The target is a DUF4164 family protein from Gammaproteobacteria, possibly a single domain of it.

Target sequence: MSNDTLDKLREELDDLGERLKRERDELQVKLNLAKLEAREEWDEAEHKWEHFRAKAARVGREAGEASKEVGAAARLLAEEVKEAYRRIRRLL

Starting antibody Fv, with VH and VL each numbered sequentially: VH: EVQLVESGGGLVQPGGSLRLSCATSGYTYPNAEMHWMRQAPGKGLEWVAGINTLLGFASHNQRFMDRFTISVDKSTSTAYMQMNSLRAEDTAVYYCARKDDGDDVLDPPNFGVWGQGTLVTVSS VL: DIQMTQSPSSLSASVGDRVTITCRASQDIEEFLNWYQQKPGKAPKLLIYYADFLQSGVPSRFSGSGSGTDYTLTISSLQPEDFATYYCQQTYYKPYTFGQGTKVEIK

Predicted complex (target, then binder):
Amino acid sequence: MSNDTLDKLREELDDLGERLKRERDELQVKLNLAKLEAREEWDEAEHKWEHFRAKAARVGREAGEASKEVGAAARLLAEEVKEAYRRIRRLL
Amino acid sequence: EVQLVESGGGLVQPGGSLRLSCATSGYTYPNAEMHWMRQAPGKGLEWVAGINTLLGFASHNQRFMDRFTISVDKSTSTAYMQMNSLRAEDTAVYYCARKDDGDDVLDPPNFGVWGQGTLVTVSS
Amino acid sequence: DIQMTQSPSSLSASVGDRVTITCRASQDIEEFLNWYQQKPGKAPKLLIYYADFLQSGVPSRFSGSGSGTDYTLTISSLQPEDFATYYCQQTYYKPYTFGQGTKVEIK
Repeated sequence: MSNDTLDKLREELDDLGERLKRERDELQVKLNLAKLEAREEWDEAEHKWEHFRAKAARVGREAGEASKEVGAAARLLAEEVKEAYRRIRRLL
Repeated sequence: EVQLVESGGGLVQPGGSLRLSCATSGYTYPNAEMHWMRQAPGKGLEWVAGINTLLGFASHNQRFMDRFTISVDKSTSTAYMQMNSLRAEDTAVYYCARKDDGDDVLDPPNFGVWGQGTLVTVSS
Repeated sequence: DIQMTQSPSSLSASVGDRVTITCRASQDIEEFLNWYQQKPGKAPKLLIYYADFLQSGVPSRFSGSGSGTDYTLTISSLQPEDFATYYCQQTYYKPYTFGQGTKVEIK
């Protein structure tokens, strides 16, 4: 039961990560033509993206209670990545 | 399976210049970062610069930014570091390393691939 | 810049000993912490990334732990091939910075 819940959380984070990655790949293509201002925003977005992946990767490596906390942190980081991508999109 | 080979090191007089190269063989990921680290004889490691190979966005350690410039040739998957105004304290082994990103979103990138280094000696 | 301080600078231990090396960051680095092994004349070899993820091909006697500013590399049963210098590195903020190294010698 708790293993089933952890599996669903990992699957959720994997799906979320794949959607963010597709958005990231799209922005990278557009950034080849972008201003210096977008570079600074991109660096910040990459930092948050990497942080999200690190947190999400920890889910299931810890006992169930710790994994829930890490999963919650990963969800918050995913929202920060989405917001960073919105800011970059406005500069393009 | 990915291998990095540095070249361009050698003996140079103070004030001189060298260009280091880091060639990649094997699988290359489009969003990989290439980085230069250095290690003076008997000393620890120091990060010098990094570059996103797709976008060409570079970051430099401010200690060296005005003298060292990282770049990439996308067509050859080769990273370079131009080193100007060299000083005796720049004598070191220079390593390139990749910050590789795999296919699994839940396996974040790491510095798992290093070259064997190229020696730069700055001597009067 | 984030300063990384390793302890001890050197140590001697016997085969089979449990060895711990610590690394302290001058500010919170959110587990963006790598451990490397380096033998004389060789490039650094990644052992641990993100504080406790074991790199592929690295023996399980190596482990990492820690959070915030304090991190530890543990070798559970030291082997003759483990004599080397060990470095921590933070990758939370650029410039990425390394600890000064810990030389491990086998008695």

All structures and binding effects described here come from computational prediction, and none has been measured in a lab.

The first mutant is VH N52D/VL Y92D. VH N52 only grazes target Q28, while VL Y92 rests against target H47 and makes a backbone hydrogen bond to it. Predicted binding is about unchanged, so the starting design remains the baseline. VH D52 still hardly reaches Q28. VL D92 keeps the backbone bond and trades ring packing for hydrogen bonds to target H47 and H51, which may be a roughly even exchange.

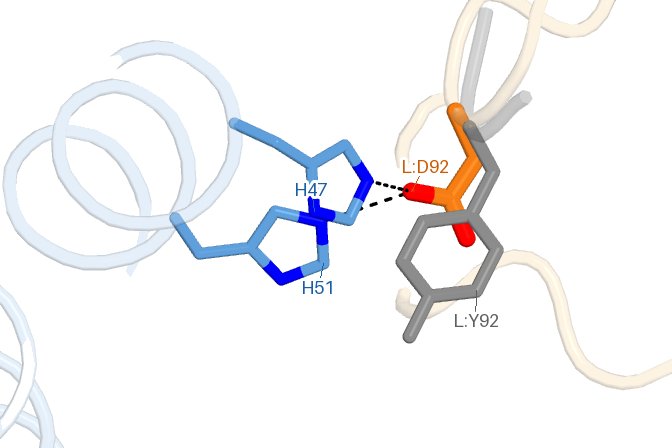
VL Y92D beside target H47 and H51, with the old side chain in gray, the new one in orange and target residues in blue. Each close-up shows one of several predicted models, with close polar atoms joined by dashes; the text follows the consensus of the predictions, so the two can differ.

VH L55T replaces a CDR-H2 leucine that lies against target Q28, L31, N32 and W42. This mutant is predicted to bind more tightly and becomes the baseline. Threonine packs only on Q28, and nearby VH F57 gains contact with target L33. Despite its many contacts, leucine may have been crowding this spot, with a shorter side chain letting the loop settle better.

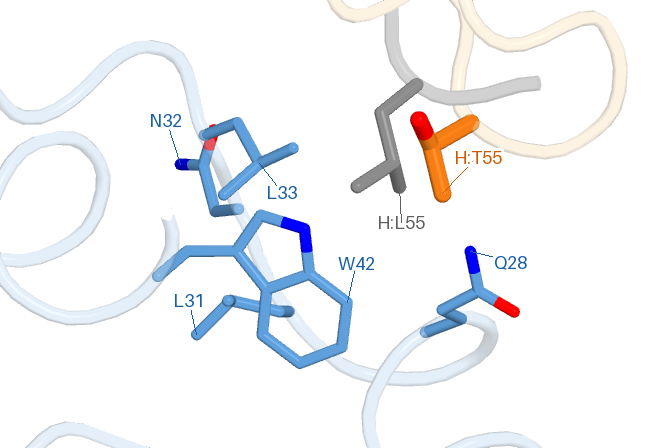
VH L55T with target Q28, L31, N32, L33 and W42.

In VH T55S/VL Y92F, the threonine being replaced touches target Q28 and the tyrosine touches target H47. The calculation finds little difference, and the baseline stays. Both new residues keep those contacts, although VH D101 loses a salt bridge to target R24. Neither the threonine methyl nor the tyrosine hydroxyl looks essential.

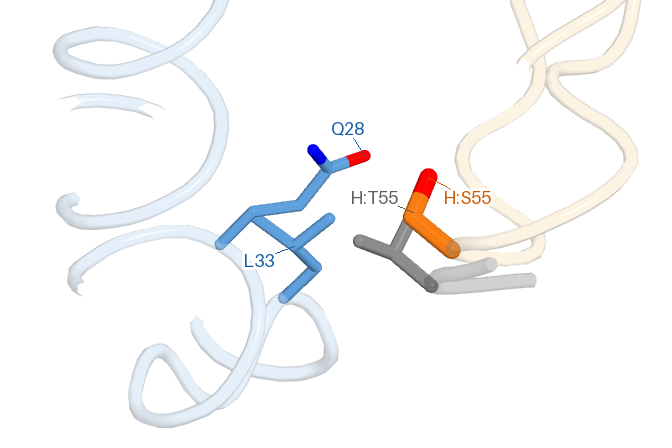
VH T55S with target Q28 and L33.

VL F53W enlarges a CDR-L2 ring that sits against target A57, R58 and R61. The modelled interaction gets weaker. Tryptophan keeps A57 and R61 but loses R58, so the broader indole probably fits less well along the arginine side chains. A new hydrogen bond from VH N52 to target Q28 does not make up the difference.

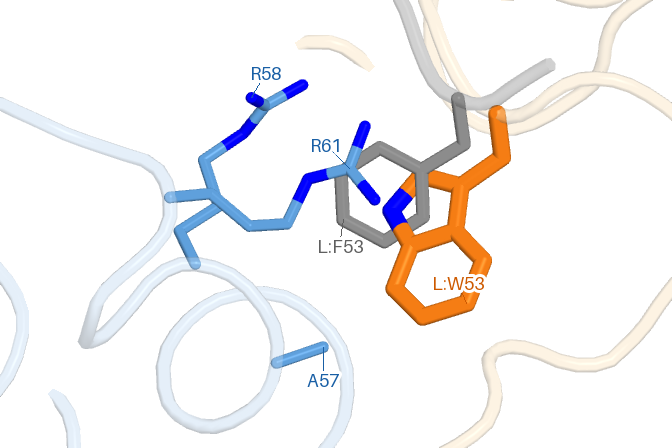
VL F53W with target A57, R58 and R61.

VH V105K changes a CDR-H3 valine that packs on target G17, E18, K21 and W49, with its backbone hydrogen-bonded to target R53. The replacement is computed to be unfavorable. Lysine keeps the backbone bond, touches target D14 and forms a salt bridge with E18, but it leaves K21 and W49. An exposed ion pair is probably poor compensation for compact hydrophobic packing against a tryptophan.

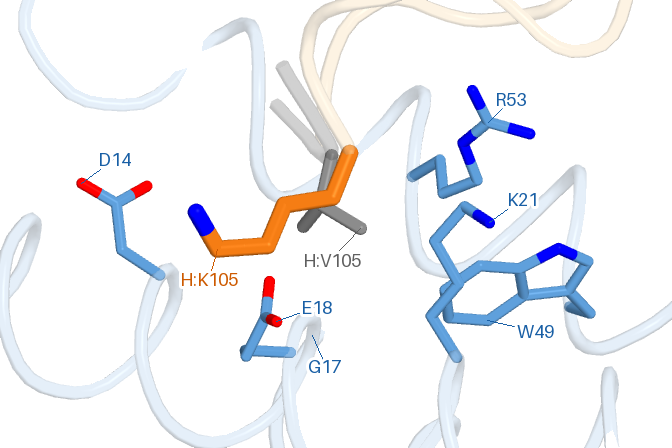
VH V105K with target D14, G17, E18, K21, W49 and R53.

One position along, VH L106T replaces a leucine in contact with target D14 and A56. The mutant is predicted to bind more weakly. Threonine reaches only A56, which suggests it is too short or too polar to cover this patch of helix.

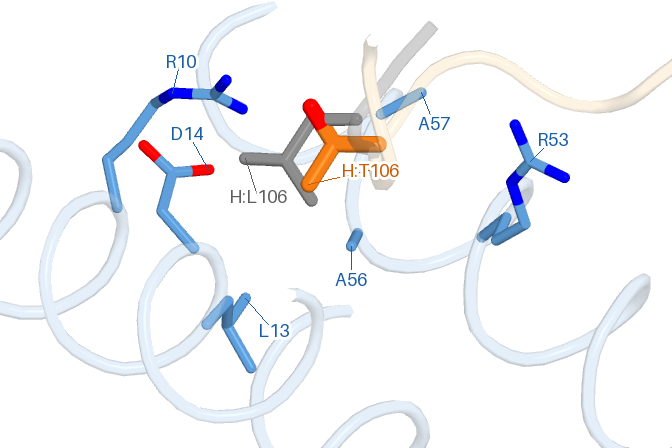
VH L106T with target R10, L13, D14, R53, A56 and A57.

VH N52D/VL Y93R alters two residues with marginal contacts, the asparagine to target Q28 and the tyrosine to target H47. The pair is favored by the calculation and joins VH L55T in the new baseline. VH D52 now hydrogen-bonds to target Q28 and W42, despite lying near the like charge of target E46. VL R93 packs on H47 and forms a salt bridge with target E44. Both turn a loose contact into a specific polar one, so either or both could account for the gain.

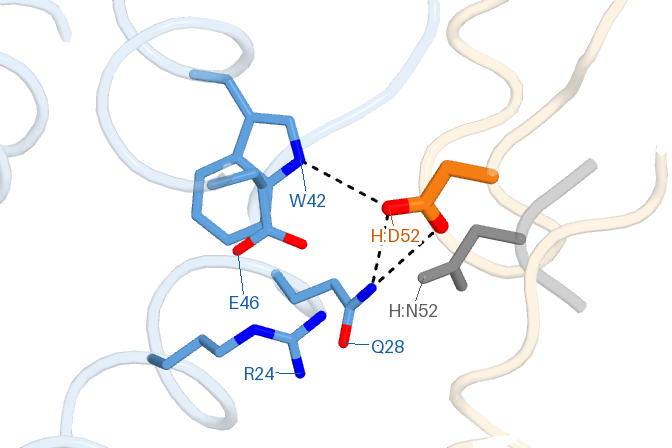
VH N52D with target R24, Q28, W42 and E46.

VL Y50E/D52Y changes two CDR-L2 residues. VL Y50 hydrogen-bonds to target E50, packs on A54 and makes a backbone bond to R58, while VL D52 forms salt bridges with target R58 and R61. The result is predicted to be severely damaging. The glutamate just brushes A54, the new tyrosine finds no stable contact, and VH D52 loses both hydrogen bonds. Placing an acid near target E50 and removing one from beside the arginines are both plausible causes.

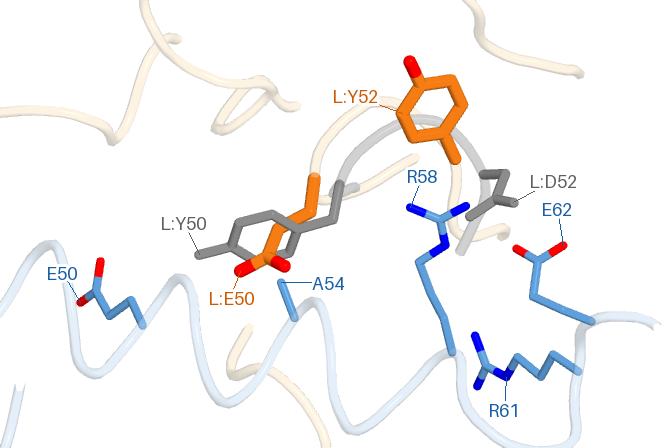
VL Y50E/D52Y with target E50, A54, R58, R61 and E62.

VL Y92F, now on its own, removes the hydroxyl from the ring lying on target H47. It is predicted to be tolerated, with no clear gain, so tyrosine stays. Phenylalanine preserves both the packing and the backbone hydrogen bond, supporting the idea that the hydroxyl adds little.

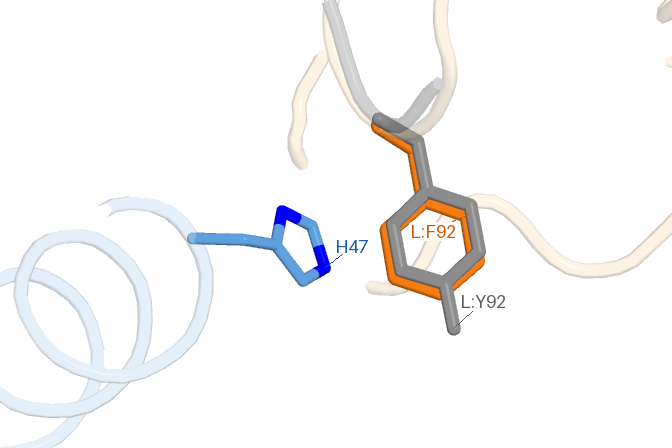
VL Y92F with target H47.

VL E30D/Y92R replaces the glutamate that packs on target H51 along with that same tyrosine on H47. The calculation disfavors this mutant. Aspartate still touches H51, whereas arginine keeps only the backbone bond to H47. VH D52 also loses its bond to target W42. Lost ring packing is a reasonable explanation, though the two replacements cannot be separated here.

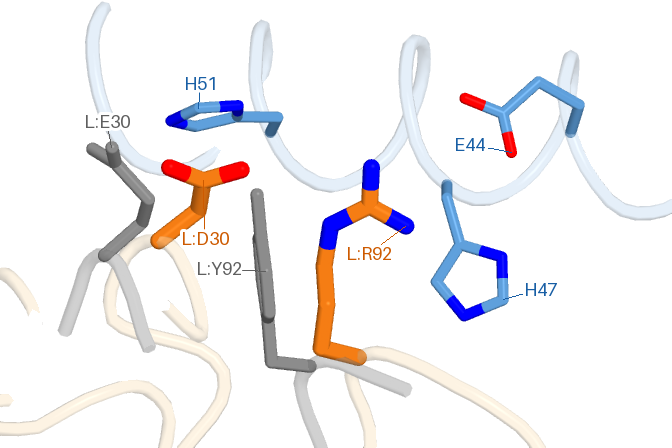
VL Y92R/E30D with target E44, H47 and H51.

VH T55L restores the original leucine in place of a threonine that, in this baseline, touches target Q28 and L31. The modelled interaction gets much weaker. Leucine adds contact with target W42, but VH D52 loses its hydrogen bonds to both Q28 and W42. The likely reason is that leucine keeps the aspartate from its partners. That would also explain why VH D52 hardly touched the target in the first mutant, which still carried VH L55.

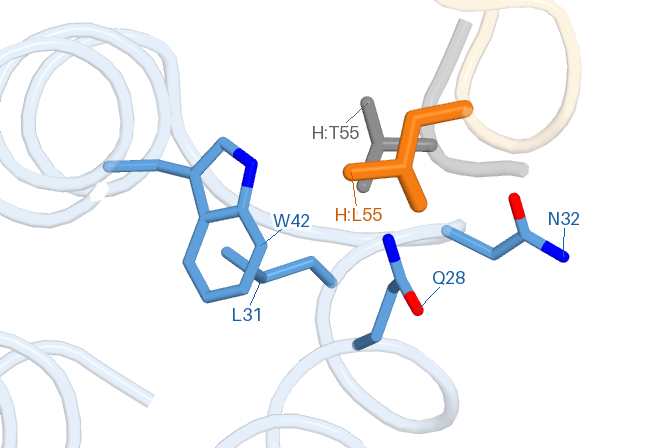
VH T55L with target Q28, L31, N32 and W42.

VH T55R/VL Y92L again takes out the threonine on target Q28 and L31, together with the tyrosine on target H47. Weaker binding is predicted. Arginine hydrogen-bonds to the backbone of Q28 and L31 and packs on Q28 and L33, yet both VH D52 hydrogen bonds disappear again. VL L92 touches H47 without the backbone bond. The result fits crowding at VH 55, but the VL replacement may contribute too.

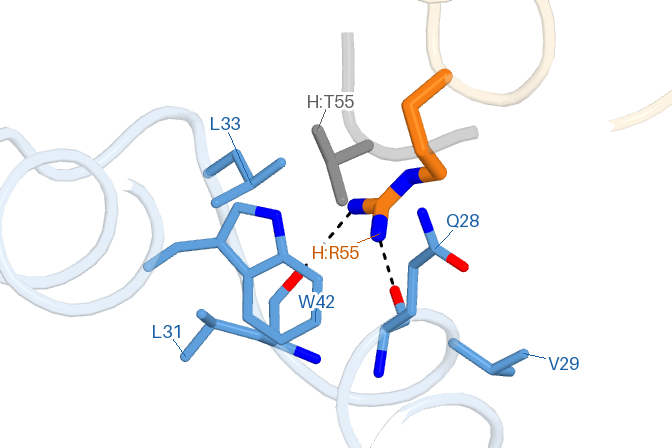
VH T55R with target Q28, V29, L31, L33 and W42.

In VH D101S/VL E30D, the original aspartate forms a salt bridge with target R53 and the glutamate rests on target H51. The computed effect is roughly neutral, and neither replacement is kept. Serine hydrogen-bonds to R53, and VL D30 retains H51. A neutral polar partner may be enough for R53, which is also held by the CDR-H3 backbone. The result hints that VL Y92R was the costlier half of the earlier E30D pair.

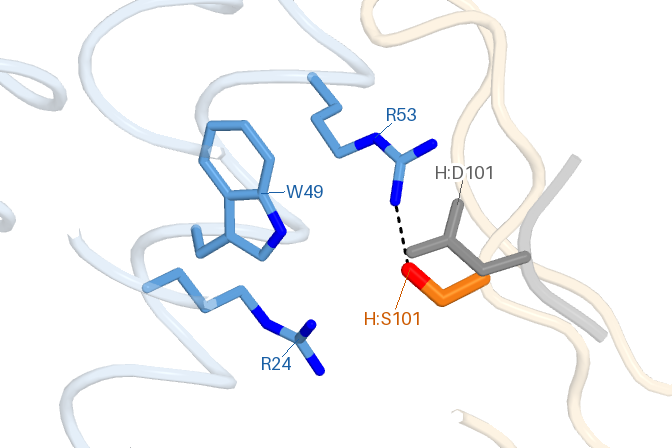
VH D101S with target R24, W49 and R53.

VL F32T/Y50D removes two aromatic rings. VL F32 packs on target H47, E50 and H51, and VL Y50 contacts target E50, A54 and R58. This mutant is computed to be strongly unfavorable. Threonine makes no lasting contact, aspartate retains only the backbone bond to R58, and VH P109 comes away from target E50. Small polar residues probably leave the middle of this helix uncovered, and an acid may again be repelled by target E50.

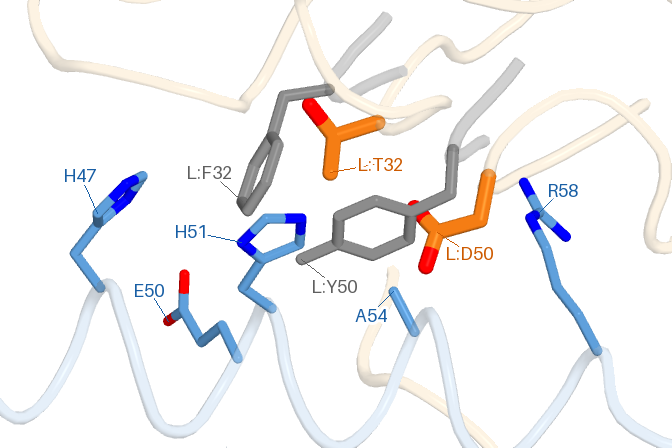
VL Y50D/F32T with target H47, E50, H51, A54 and R58.

VH L106F puts a ring in place of a leucine whose packing partner in this baseline is target D14. Predicted binding hardly moves, so leucine is retained. Phenylalanine spreads across target R10, L13, D14, A56 and A57, while VH F57 loses target L33. There is evidently room for a ring, but the contacts do not explain why wider coverage brings no gain.

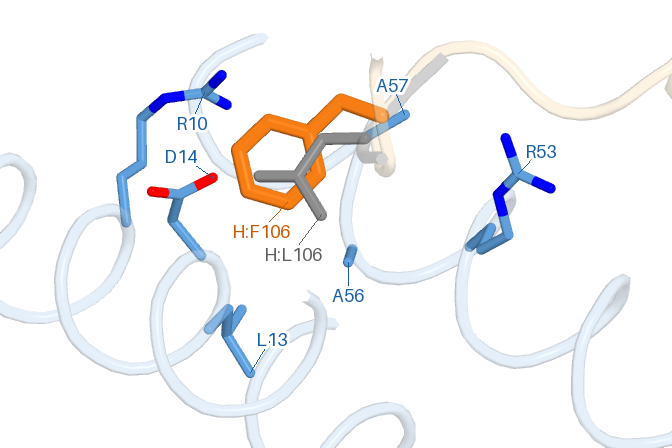
VH L106F with target R10, L13, D14, R53, A56 and A57.

VH L54W/L106W enlarges two leucines, which touch target Q28 and D14 respectively. The pair is disfavored by the calculation. VH W54 packs on Q28 and hydrogen-bonds to its backbone. VH W106 covers target L13, D14, A56 and A57 and hydrogen-bonds to D14, but neighboring VH V105 loses target E18. One or both indoles may be too bulky for their loops, though the contacts point to no clear cause.

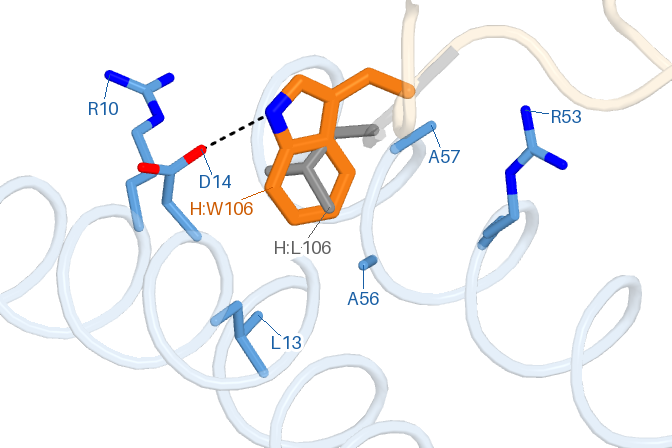
VH L106W with target R10, L13, D14, R53, A56 and A57.

The best design overall carries VH N52D/L55T and VL Y93R. It is predicted to bind much more tightly than the starting antibody, and its interface is modelled with confidence.

Final sequence: VH: EVQLVESGGGLVQPGGSLRLSCATSGYTYPNAEMHWMRQAPGKGLEWVAGIDTLTGFASHNQRFMDRFTISVDKSTSTAYMQMNSLRAEDTAVYYCARKDDGDDVLDPPNFGVWGQGTLVTVSS VL: DIQMTQSPSSLSASVGDRVTITCRASQDIEEFLNWYQQKPGKAPKLLIYYADFLQSGVPSRFSGSGSGTDYTLTISSLQPEDFATYYCQQTYRKPYTFGQGTKVEIK

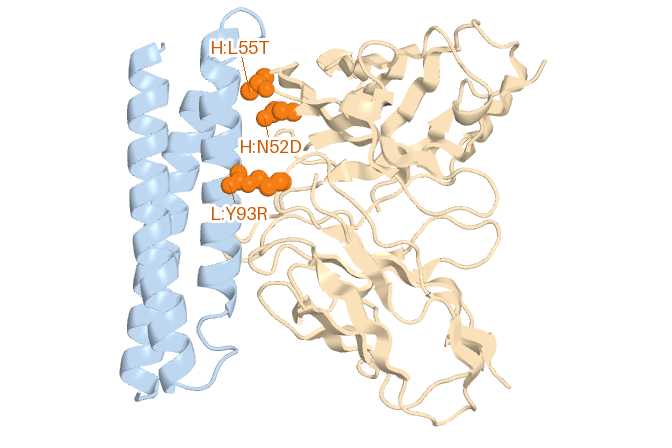
The final complex, with the target in pale blue, the antibody in pale orange and side chains that differ from the start as orange spheres.

For this target, the predictions favor aromatic coverage of the helix from H47 to R58, with charged partners at either end. VL F32 and Y50 cover the region around target E50, VL F53 lies on A57, R58 and R61, and a tyrosine or phenylalanine at VL 92 suits H47. Acidic VL D52 meets target R58 and R61 at one end, and basic VL R93 meets target E44 at the other. The evidence for VL F32, Y50, D52 and R93 comes from paired replacements, so their individual shares are uncertain.

In CDR-H3, the calculations prefer compact, hydrophobic VH V105 against target W49, leucine or phenylalanine at VH 106, and a polar partner for target R53 at VH 101. In CDR-H2 they favor a small side chain at VH 55, threonine or probably serine, with threonine leaving VH D52 free to bond to target Q28 and W42.

The predictions argue against bulk at VH 55, lysine at VH 105, threonine at VH 106 and tryptophan at VL 53. They most strongly disfavor restoring VH L55 beside VH D52, and putting an acid at VL 50 while also giving up VL F32 or D52. An added contact is a poor guide on its own, so check what the neighboring residues lose when it forms.